Designing a minibinder against a PadR-family transcription regulator

The site on this target, a PadR N-terminal domain-containing transcription regulator, poses a problem of mixed chemistry. Tyrosines and a tryptophan lie among arginines, lysines and acidic residues, spread over helices, strands and loops. A binder has to cover the rings while giving the nearby charges either a partner or access to water.

Target sequence: MSTDDTTAGHLQELRRGTVVLGCLVRLREPDYGYALLESLNELGITVDANTLYPLLRRLEKQGLLTSEWNTDEARPRKFYRTSPAGEQLAGVLTADWKNIDRALTRLTSGDDR

Starting binder, 76 residues: SEEEKAEARFEYNKLMAFFRESVKEGDLEEFKEFVKNSKLFEGNAEELIELIDSGEYEKAEKFFKEILKKEGYLEQ

Structure prediction before any mutation:
């Protein structure tokens, strides 16, 4: 494994789980899957289609997202929206992320203040 | 473009999942309403719905796939 491959692997491990939170927060505004994919990557939450689309299906089956087909255009598109249960989970995940951020900041800065 | 091909493949899989899950769960009314309201199936909606209503789900799936392939959702 080259130095670049090693770094990429550890970056992926650091970012694991952020996609779920990203989806739940971003889909407070309904959007279709490809637009969501682009939005997350532009924000720096790196994800590919082969990872995102199975995740969206799983979140929907868990009741954390709802979806609806939009048939107003010549080619129908499926829109996703964060459900009330998904919003509650987003709150829990956001709070935990903030706690993790605080802990890591103390460690990396060496500052107990 | 490669992005357009990736999107088309993803939407194909989602449309096929919609049909297959509707058959599995016995809840085909939402799927039939989708077909009736979608411009994608103009000219073909009645035949597809008739296959579904008659319980010809394998034929319905084949026809659904053919419509999607004709409209450019899948090149494989």
């Amino acid at each position: 494994m080259s130095t670049d491959d090693t770094t990429a692997g550890h970056l992926q491990e650091l970012r694991r789980g952020t996609v779920v939170l990203g989806c739940l927060v971003r889909l407070r505004e309904p959007d279709y899957g490809y637009a969501l994919l682009e939005s997350l990557n532009e924000l720096g939450i790196t994800v590919d289609a082969n990872t995102l689309y199975p995740l969206l299906r799983r979140l929907e089956k868990q009741g954390l997202l709802t979806s609806e087909w939009n048939t107003d255009e010549a080619r129908p598109r499926k829109f996703y929206r964060t459900s009330p249960a998904g919003e509650q989970l987003a709150g829990v995940l956001t709070a935990d992320w903030k706690n993790i951020d605080r802990a890591l900041t103390r460690l990396t800065s060496g500052d107990d203040r | 473009s490669e992005e357009e091909k990736a999107e088309a493949r993803f939407e194909y899989n989602k449309l096929m999942a919609f049909f297959r899950e509707s058959v599995k769960e016995g809840d085909l009314e939402e799927f039939k309403e989708f077909v009736k309201n979608s411009k994608l199936f103009e000219g073909n909606a009645e035949e597809l719905i008739e296959l579904i209503d008659s319980g010809e789900y394998e034929k319905a799936e084949k026809f659904f796939k053919e419509i999607l392939k004709k409209e450019g959702y899948l090149e494989q």

Every structure here is computed, and changes in binding are judged from the predicted interface, with no laboratory measurement. The starting binder has no reliably predicted position on the target. Each step alters the parent sequence, meaning the best design up to that point, and is compared with it. Only a variant that comes out ahead replaces the parent.

1. N37K comes out ahead in the prediction. The binder now takes up a defined position, with Lys37, in its second helix, grazing target Thr71. So light a contact does not by itself explain the gain. The substitution is carried forward.

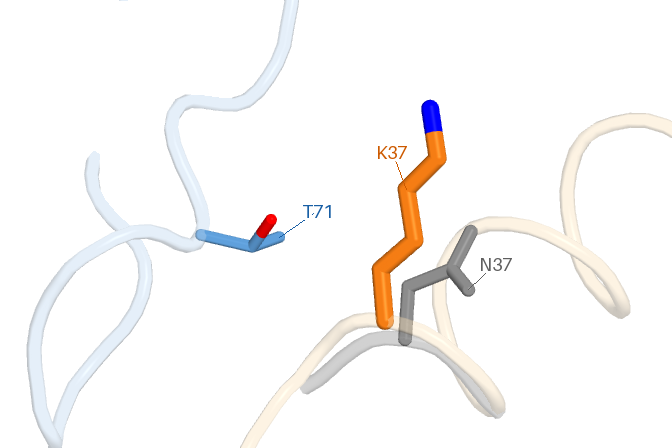
N37K beside target Thr71, with the old side chain in gray, the new one in orange and the target in blue. In every panel, a dashed line is a polar contact in that particular model; the discussion ignores those that don't recur across predictions.

2. With F10V, the modelled interaction gets weaker. Phe10, in the binder's first helix, rests against target Ala49, Asn50 and Tyr53, whereas the valine variant cannot be placed reliably. A short, branched side chain probably cannot cover the surface that the ring reaches.

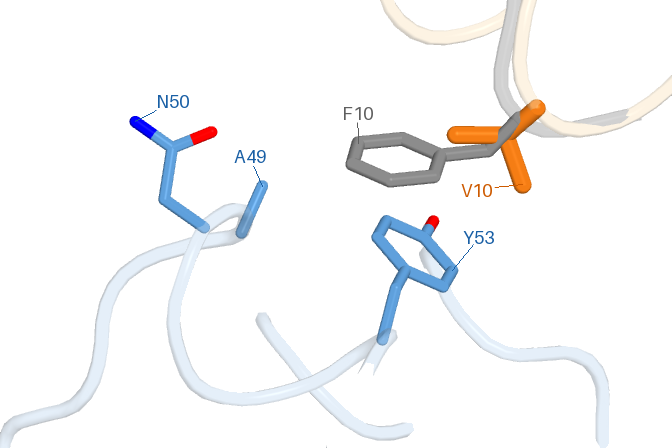
F10V with target Ala49, Asn50 and Tyr53.

3. E3D and E7H together fall far behind in the prediction. In the parent's first helix, Glu3 brushes target Tyr34 and Glu7 lies against it. The variant has no dependable binding position, and the loss cannot be assigned to either substitution alone.

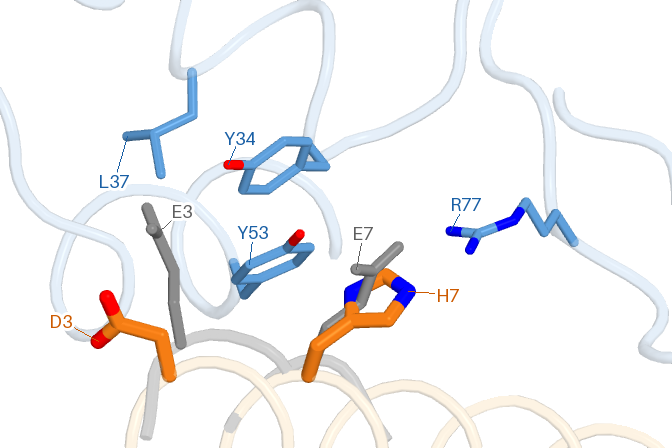
E3D and E7H, with the variant laid onto the parent's pose, near target Tyr34, Leu37, Tyr53 and Arg77.

4. The pair E11M and L15F underperforms in silico. Binder Glu11 lies at the edge of target Trp69, Pro76, Arg77 and Lys78, and Leu15, one helical turn along, sits against Trp69. After the change, the complex is no longer predicted with confidence. Removing an acid near basic residues and crowding the tryptophan are both plausible causes.

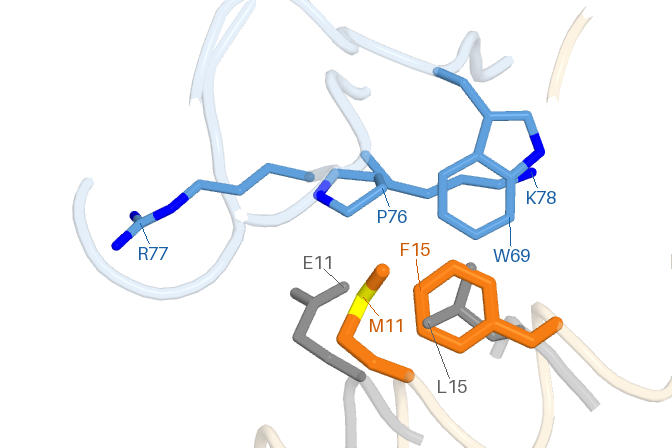
E11M and L15F with target Trp69, Pro76, Arg77 and Lys78.

5. With K14E, predicted affinity rises sharply. Lys14, in the binder's first helix, contacts target Trp69 and Lys78 and hydrogen-bonds to Tyr80. Glu14 keeps that bond and the tryptophan contact, and also lies against target Tyr53 and Tyr80. Nearby, binder Ala6 meets target Tyr34 and binder Phe10 meets Gly33 and Tyr34, although the backbone of binder Gly72 loses its hydrogen bond to target Arg75. The charge reversal probably relieves repulsion from target Lys78 and lets the helix settle against the aromatic surface. Glu14 joins the parent sequence.

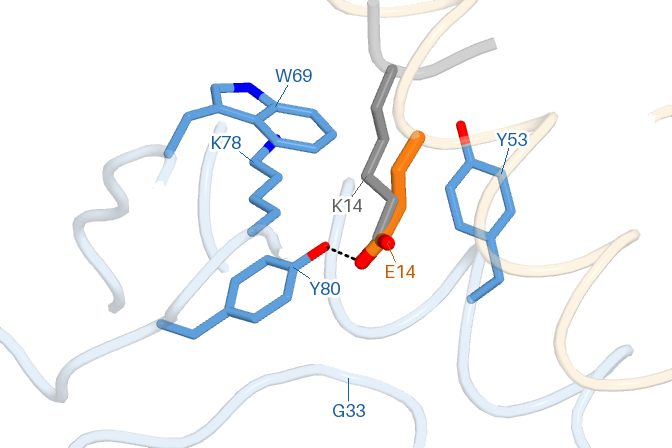
K14E among target Gly33, Tyr53, Trp69, Lys78 and Tyr80.

6. K39A leaves predicted affinity essentially unchanged. Lys39, in a binder loop, hydrogen-bonds to the backbone of target Asp72 and leans on Ala74, while alanine only skims Ala74. The bond seems to contribute little, perhaps because water can satisfy the same groups. The parent keeps its lysine.

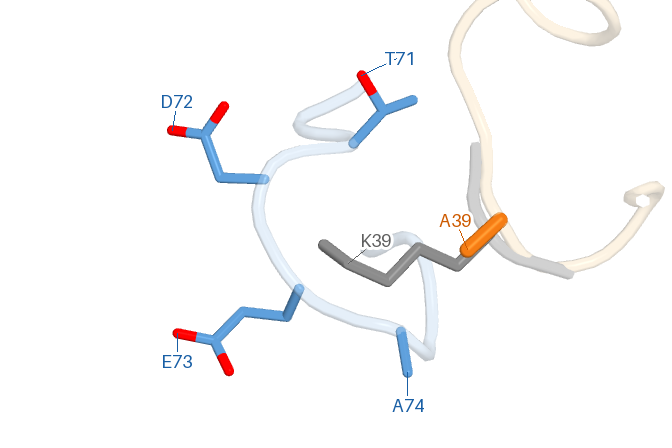
K39A beside the target loop from Thr71 to Ala74.

7. E7I makes the modelled interface deteriorate. Binder Glu7 contacts target Tyr34 and forms a salt bridge with Arg77, while Ile7 meets Tyr53 instead. Binder Ala6 and Phe10 leave target Tyr34, Phe10 also exchanges Gly33 for Asn50 and Pro54, and binder Arg9 hydrogen-bonds to Asn50. The helix appears to shift, so the cost may reflect its altered seating as well as the lost charge.

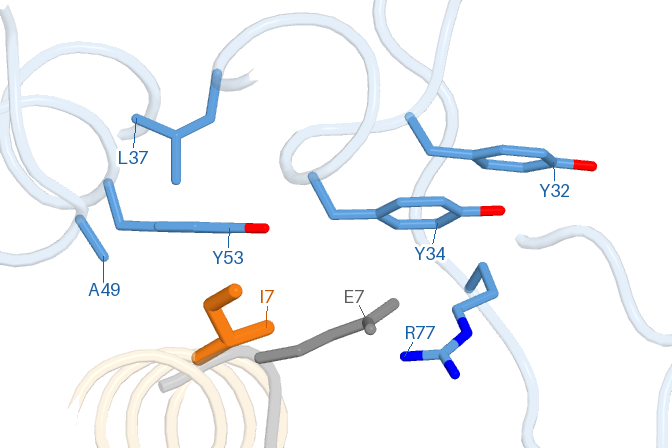
E7I with target Tyr32, Tyr34, Leu37, Ala49, Tyr53 and Arg77.

8. L40F comes out behind in the prediction. Both side chains at this binder loop position contact target Pro76, but in the variant, binder Lys39 no longer rests on target Ala74. The larger ring may disturb the fit between the two loops.

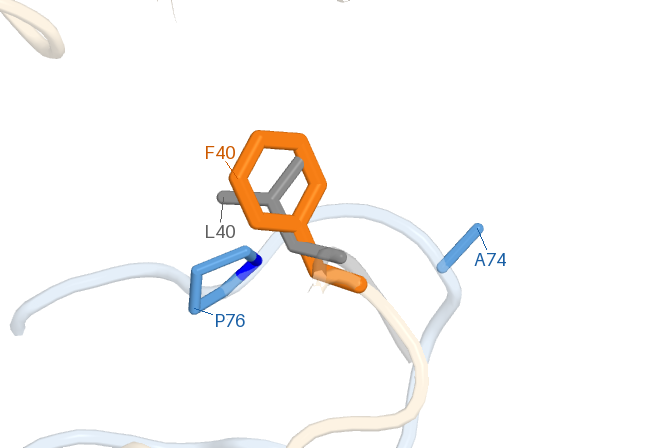
L40F with target Ala74 and Pro76.

9. K37D combined with K39A performs about as well as the parent in silico and is not kept. Binder Asp37 lies against target Thr71 as the lysine does, and Ala39 again gives up the hydrogen bond to target Asp72. Positive charge at binder position 37 therefore appears dispensable.

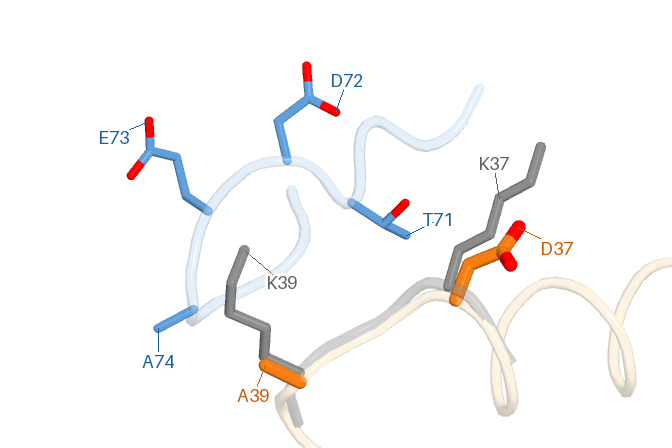
K37D and K39A along target Thr71, Asp72, Glu73 and Ala74.

10. With E3R and E21D, the modelled interface improves. Where binder Glu3 only brushes target Tyr34, Arg3 lies against it and forms a salt bridge with target Glu38. Farther along the first helix, Asp21 preserves the salt bridges that Glu21 makes with target Arg57 and Lys61. The new charge pair offers a plausible explanation, but the shorter acid may also contribute, and neither is tested alone. Both enter the parent sequence.

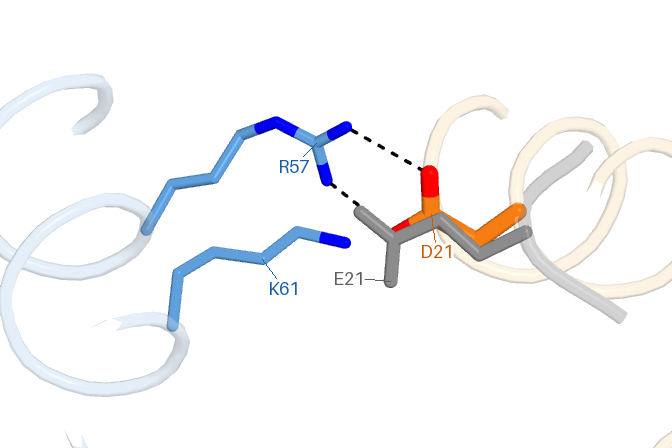
E21D with target Arg57 and Lys61.

11. F34S with K37E lowers predicted affinity. Phe34, in the binder's second helix, spans target Trp69, Thr71 and Pro76, whereas serine just reaches the first two. Binder Glu37 has only a glancing contact with Thr71, and binder Glu14 loses a contact that it makes with target Lys78 in the current parent. Reduced nonpolar coverage is a likely cause, though the two substitutions are not separated.

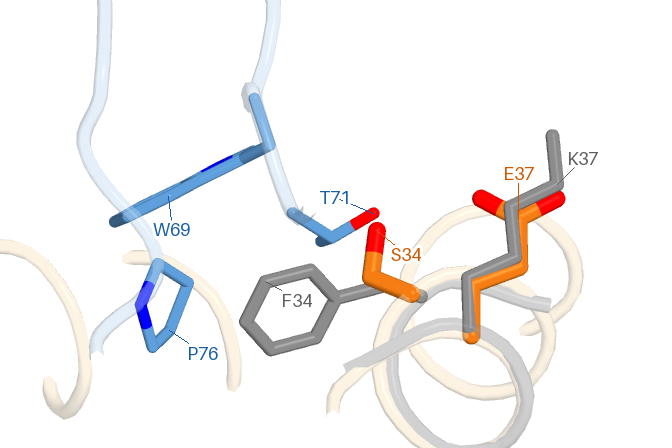
F34S and K37E with target Trp69, Thr71 and Pro76.

12. K39P and K70R together make no appreciable difference to the prediction. Binder Pro39 contacts target Glu73 and Ala74 but cannot donate the lysine's hydrogen bond to Asp72. Position 70, in the binder's fourth helix, makes no persistent contact as either lysine or arginine. Neither substitution is retained.

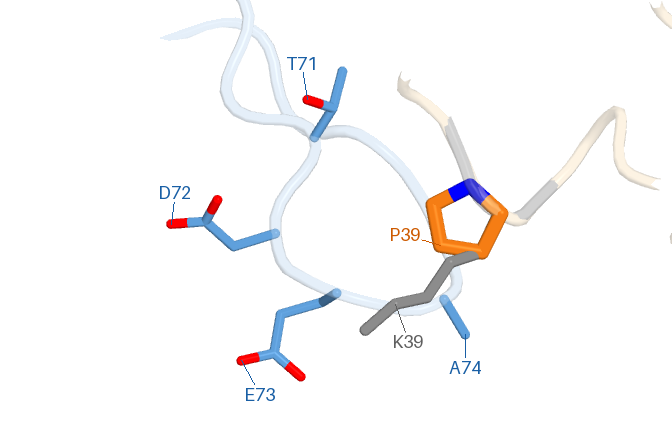
K39P with target Thr71, Asp72, Glu73 and Ala74.

13. K39P alone comes out level with the parent in silico. The proline stays against target Ala74, and binder Leu40 gains a backbone-to-backbone hydrogen bond with that residue. This need not be compensation for the lost bond to target Asp72, since alanine is also tolerated at binder position 39. The parent is unchanged.

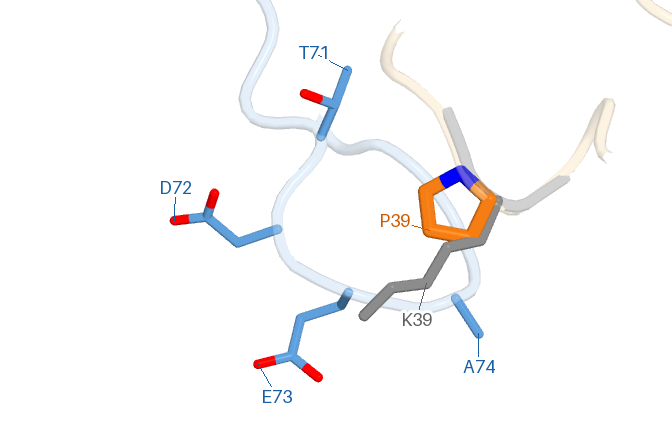
K39P next to the target loop spanning Thr71 to Ala74.

14. With S38F, the modelled interaction gets much weaker. Ser38, in the binder loop, contacts target Thr71, while phenylalanine extends over Trp69, Asn70, Thr71 and Pro76. At the same time, binder Glu14 loses target Trp69 and binder Phe34 loses Thr71. The ring seems to wedge into an occupied region, making its own contacts at the expense of established ones.

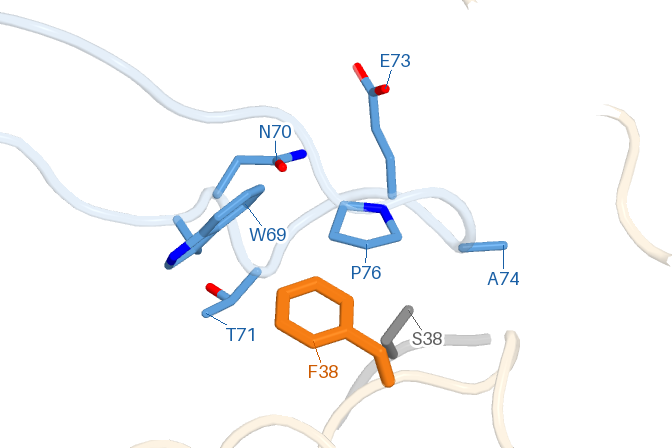
S38F among target Trp69, Asn70, Thr71, Glu73, Ala74 and Pro76.

15. F34K with Y73G underperforms by a wide margin in silico. Binder Lys34 still reaches target Trp69 and Thr71 but misses Pro76. Gly73 gives up the contact of binder Tyr73 with target Arg75, and the backbone hydrogen bond from binder Glu71 to that arginine disappears. Binder Glu14 and Ser38 also lose target Lys78 and Thr71, respectively. New contacts from the first helix to target Tyr53, Pro76 and Arg77 do not make up the difference. Either missing ring could be responsible, or both.

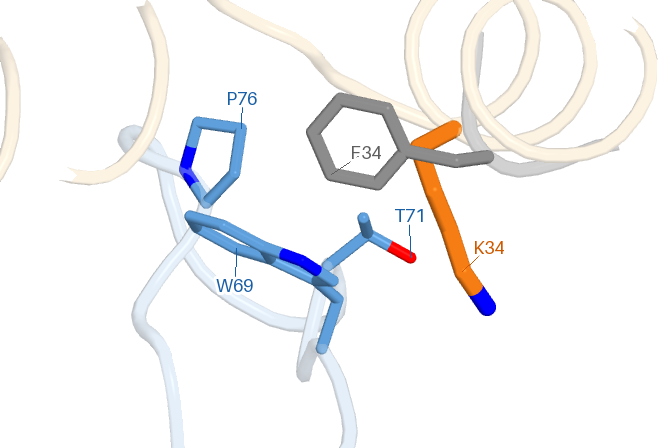
F34K with target Trp69, Thr71 and Pro76.

16. With N13M and K37L, predicted affinity holds steady. Binder residue 13, in the first helix, keeps both its contact and its hydrogen bond with target Tyr53. That bond uses the binder's backbone, so it can survive a change of side chain. Binder Leu37 meets target Thr71 as lysine does. The pair is not carried forward.

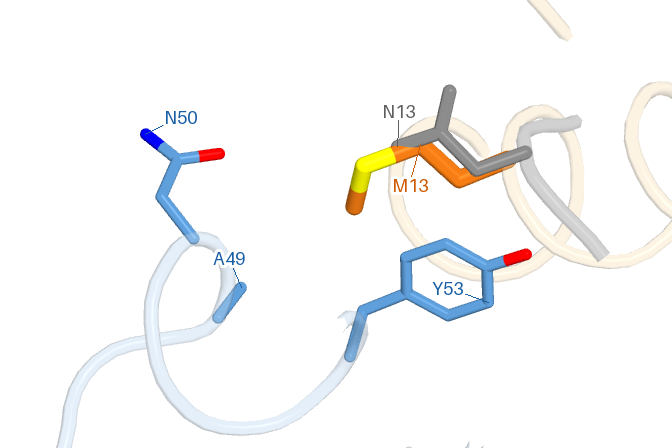
N13M with target Ala49, Asn50 and Tyr53.

17. Y73D weakens the modelled interaction. Tyr73, in a loop near the binder's C terminus, lies against target Arg75, but aspartate makes no lasting contact despite its complementary charge. Binder Glu71 loses its backbone hydrogen bond to Arg75, and binder Phe10 loses target Tyr34. The broad face of tyrosine may hold the arginine in place in a way that a short acid cannot.

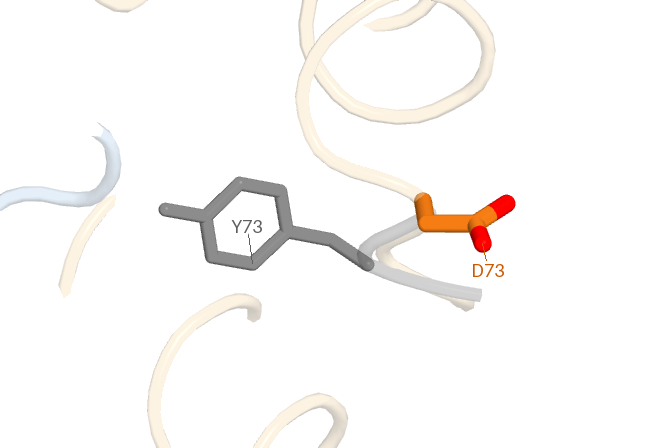
Y73D, with the parent binder laid onto the new pose and no target residue near enough to be drawn.

18. E7V leaves the modelled interface about as favorable as before and is not adopted. Binder Val7 keeps the contact with target Tyr34 without the salt bridge to Arg77, while binder Arg3 loses Tyr34 and binder Phe10 loses Leu52. That bridge thus appears dispensable in this parent. The contrast with E7I may come from side-chain shape or from the substitutions acquired in step 10.

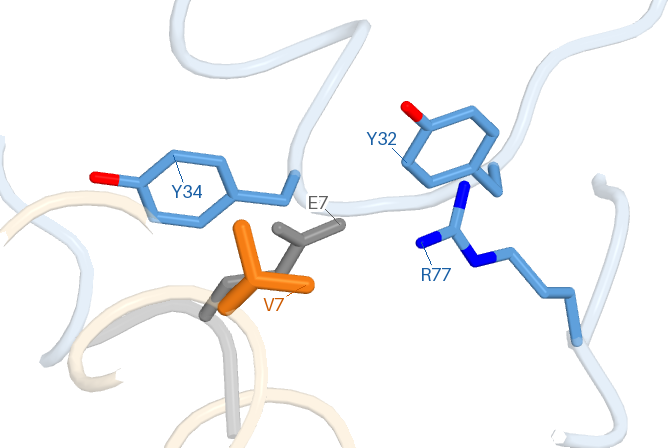
E7V with target Tyr32, Tyr34 and Arg77.

19. With E7L and Y73Q, predicted affinity falls. Binder Leu7 stays against target Tyr34 but cannot pair with Arg77, and binder Gln73 does not maintain the contact with target Arg75. The result agrees with the other replacements of Tyr73, although the leucine may share in the cost.

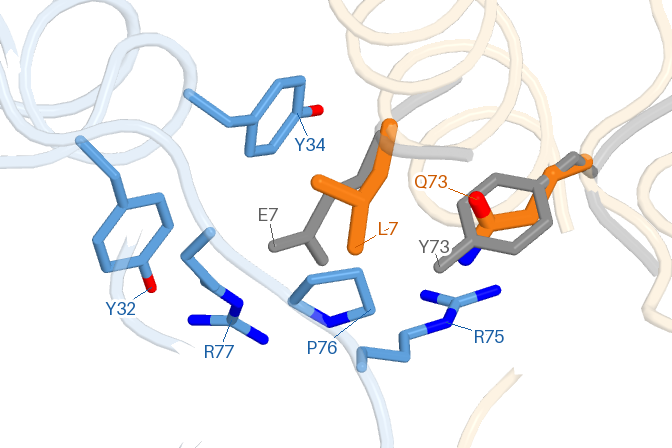
E7L and Y73Q with target Tyr32, Tyr34, Arg75, Pro76 and Arg77.

The best design overall is the one from step 10. It carries E3R, K14E, E21D and N37K, comes out far ahead of the start in the prediction, and has a confidently modelled interface.

Final sequence: SEREKAEARFEYNELMAFFRDSVKEGDLEEFKEFVKKSKLFEGNAEELIELIDSGEYEKAEKFFKEILKKEGYLEQ

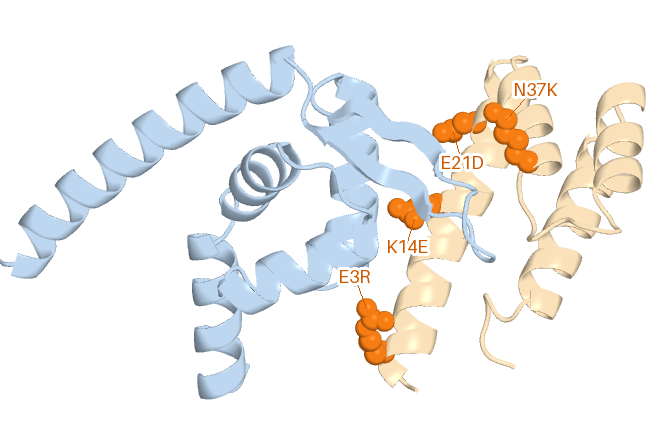
The whole final complex, with the target in pale blue, the binder in pale orange and the side chains that differ from the start as orange spheres.

Against this target, the predictions favor a helix that covers the aromatic surface and matches the charges around it. Binder Phe10 supplies a large ring among target Gly33, Tyr34, Ala49, Leu52, Tyr53 and Leu56, while binder Leu15 and Phe18 cover target Trp69. Glutamate in place of lysine at binder position 14, near target Lys78 and Tyr80, gives the clearest single gain. The favored charge pattern also pairs binder Arg3 with target Glu38, binder Glu7 and Glu11 with target Arg77, and an acid at binder position 21 with target Arg57 and Lys61, although these bridges are not individually shown to be necessary.

Along the target's stretch from Trp69 to Pro76, the predictions favor a small residue at binder position 38, leucine over phenylalanine at 40, and tyrosine at 73. Phenylalanine also appears preferable at 34, on the evidence of paired substitutions only. Binder positions 13, 37 and 39 accept some variety, and position 7 accepts valine in the final background. The changes to avoid are shrinking the ring at 10, returning lysine to 14, replacing the aromatics at 34 and 73 with small or polar residues, and adding bulky rings at 38 or 40.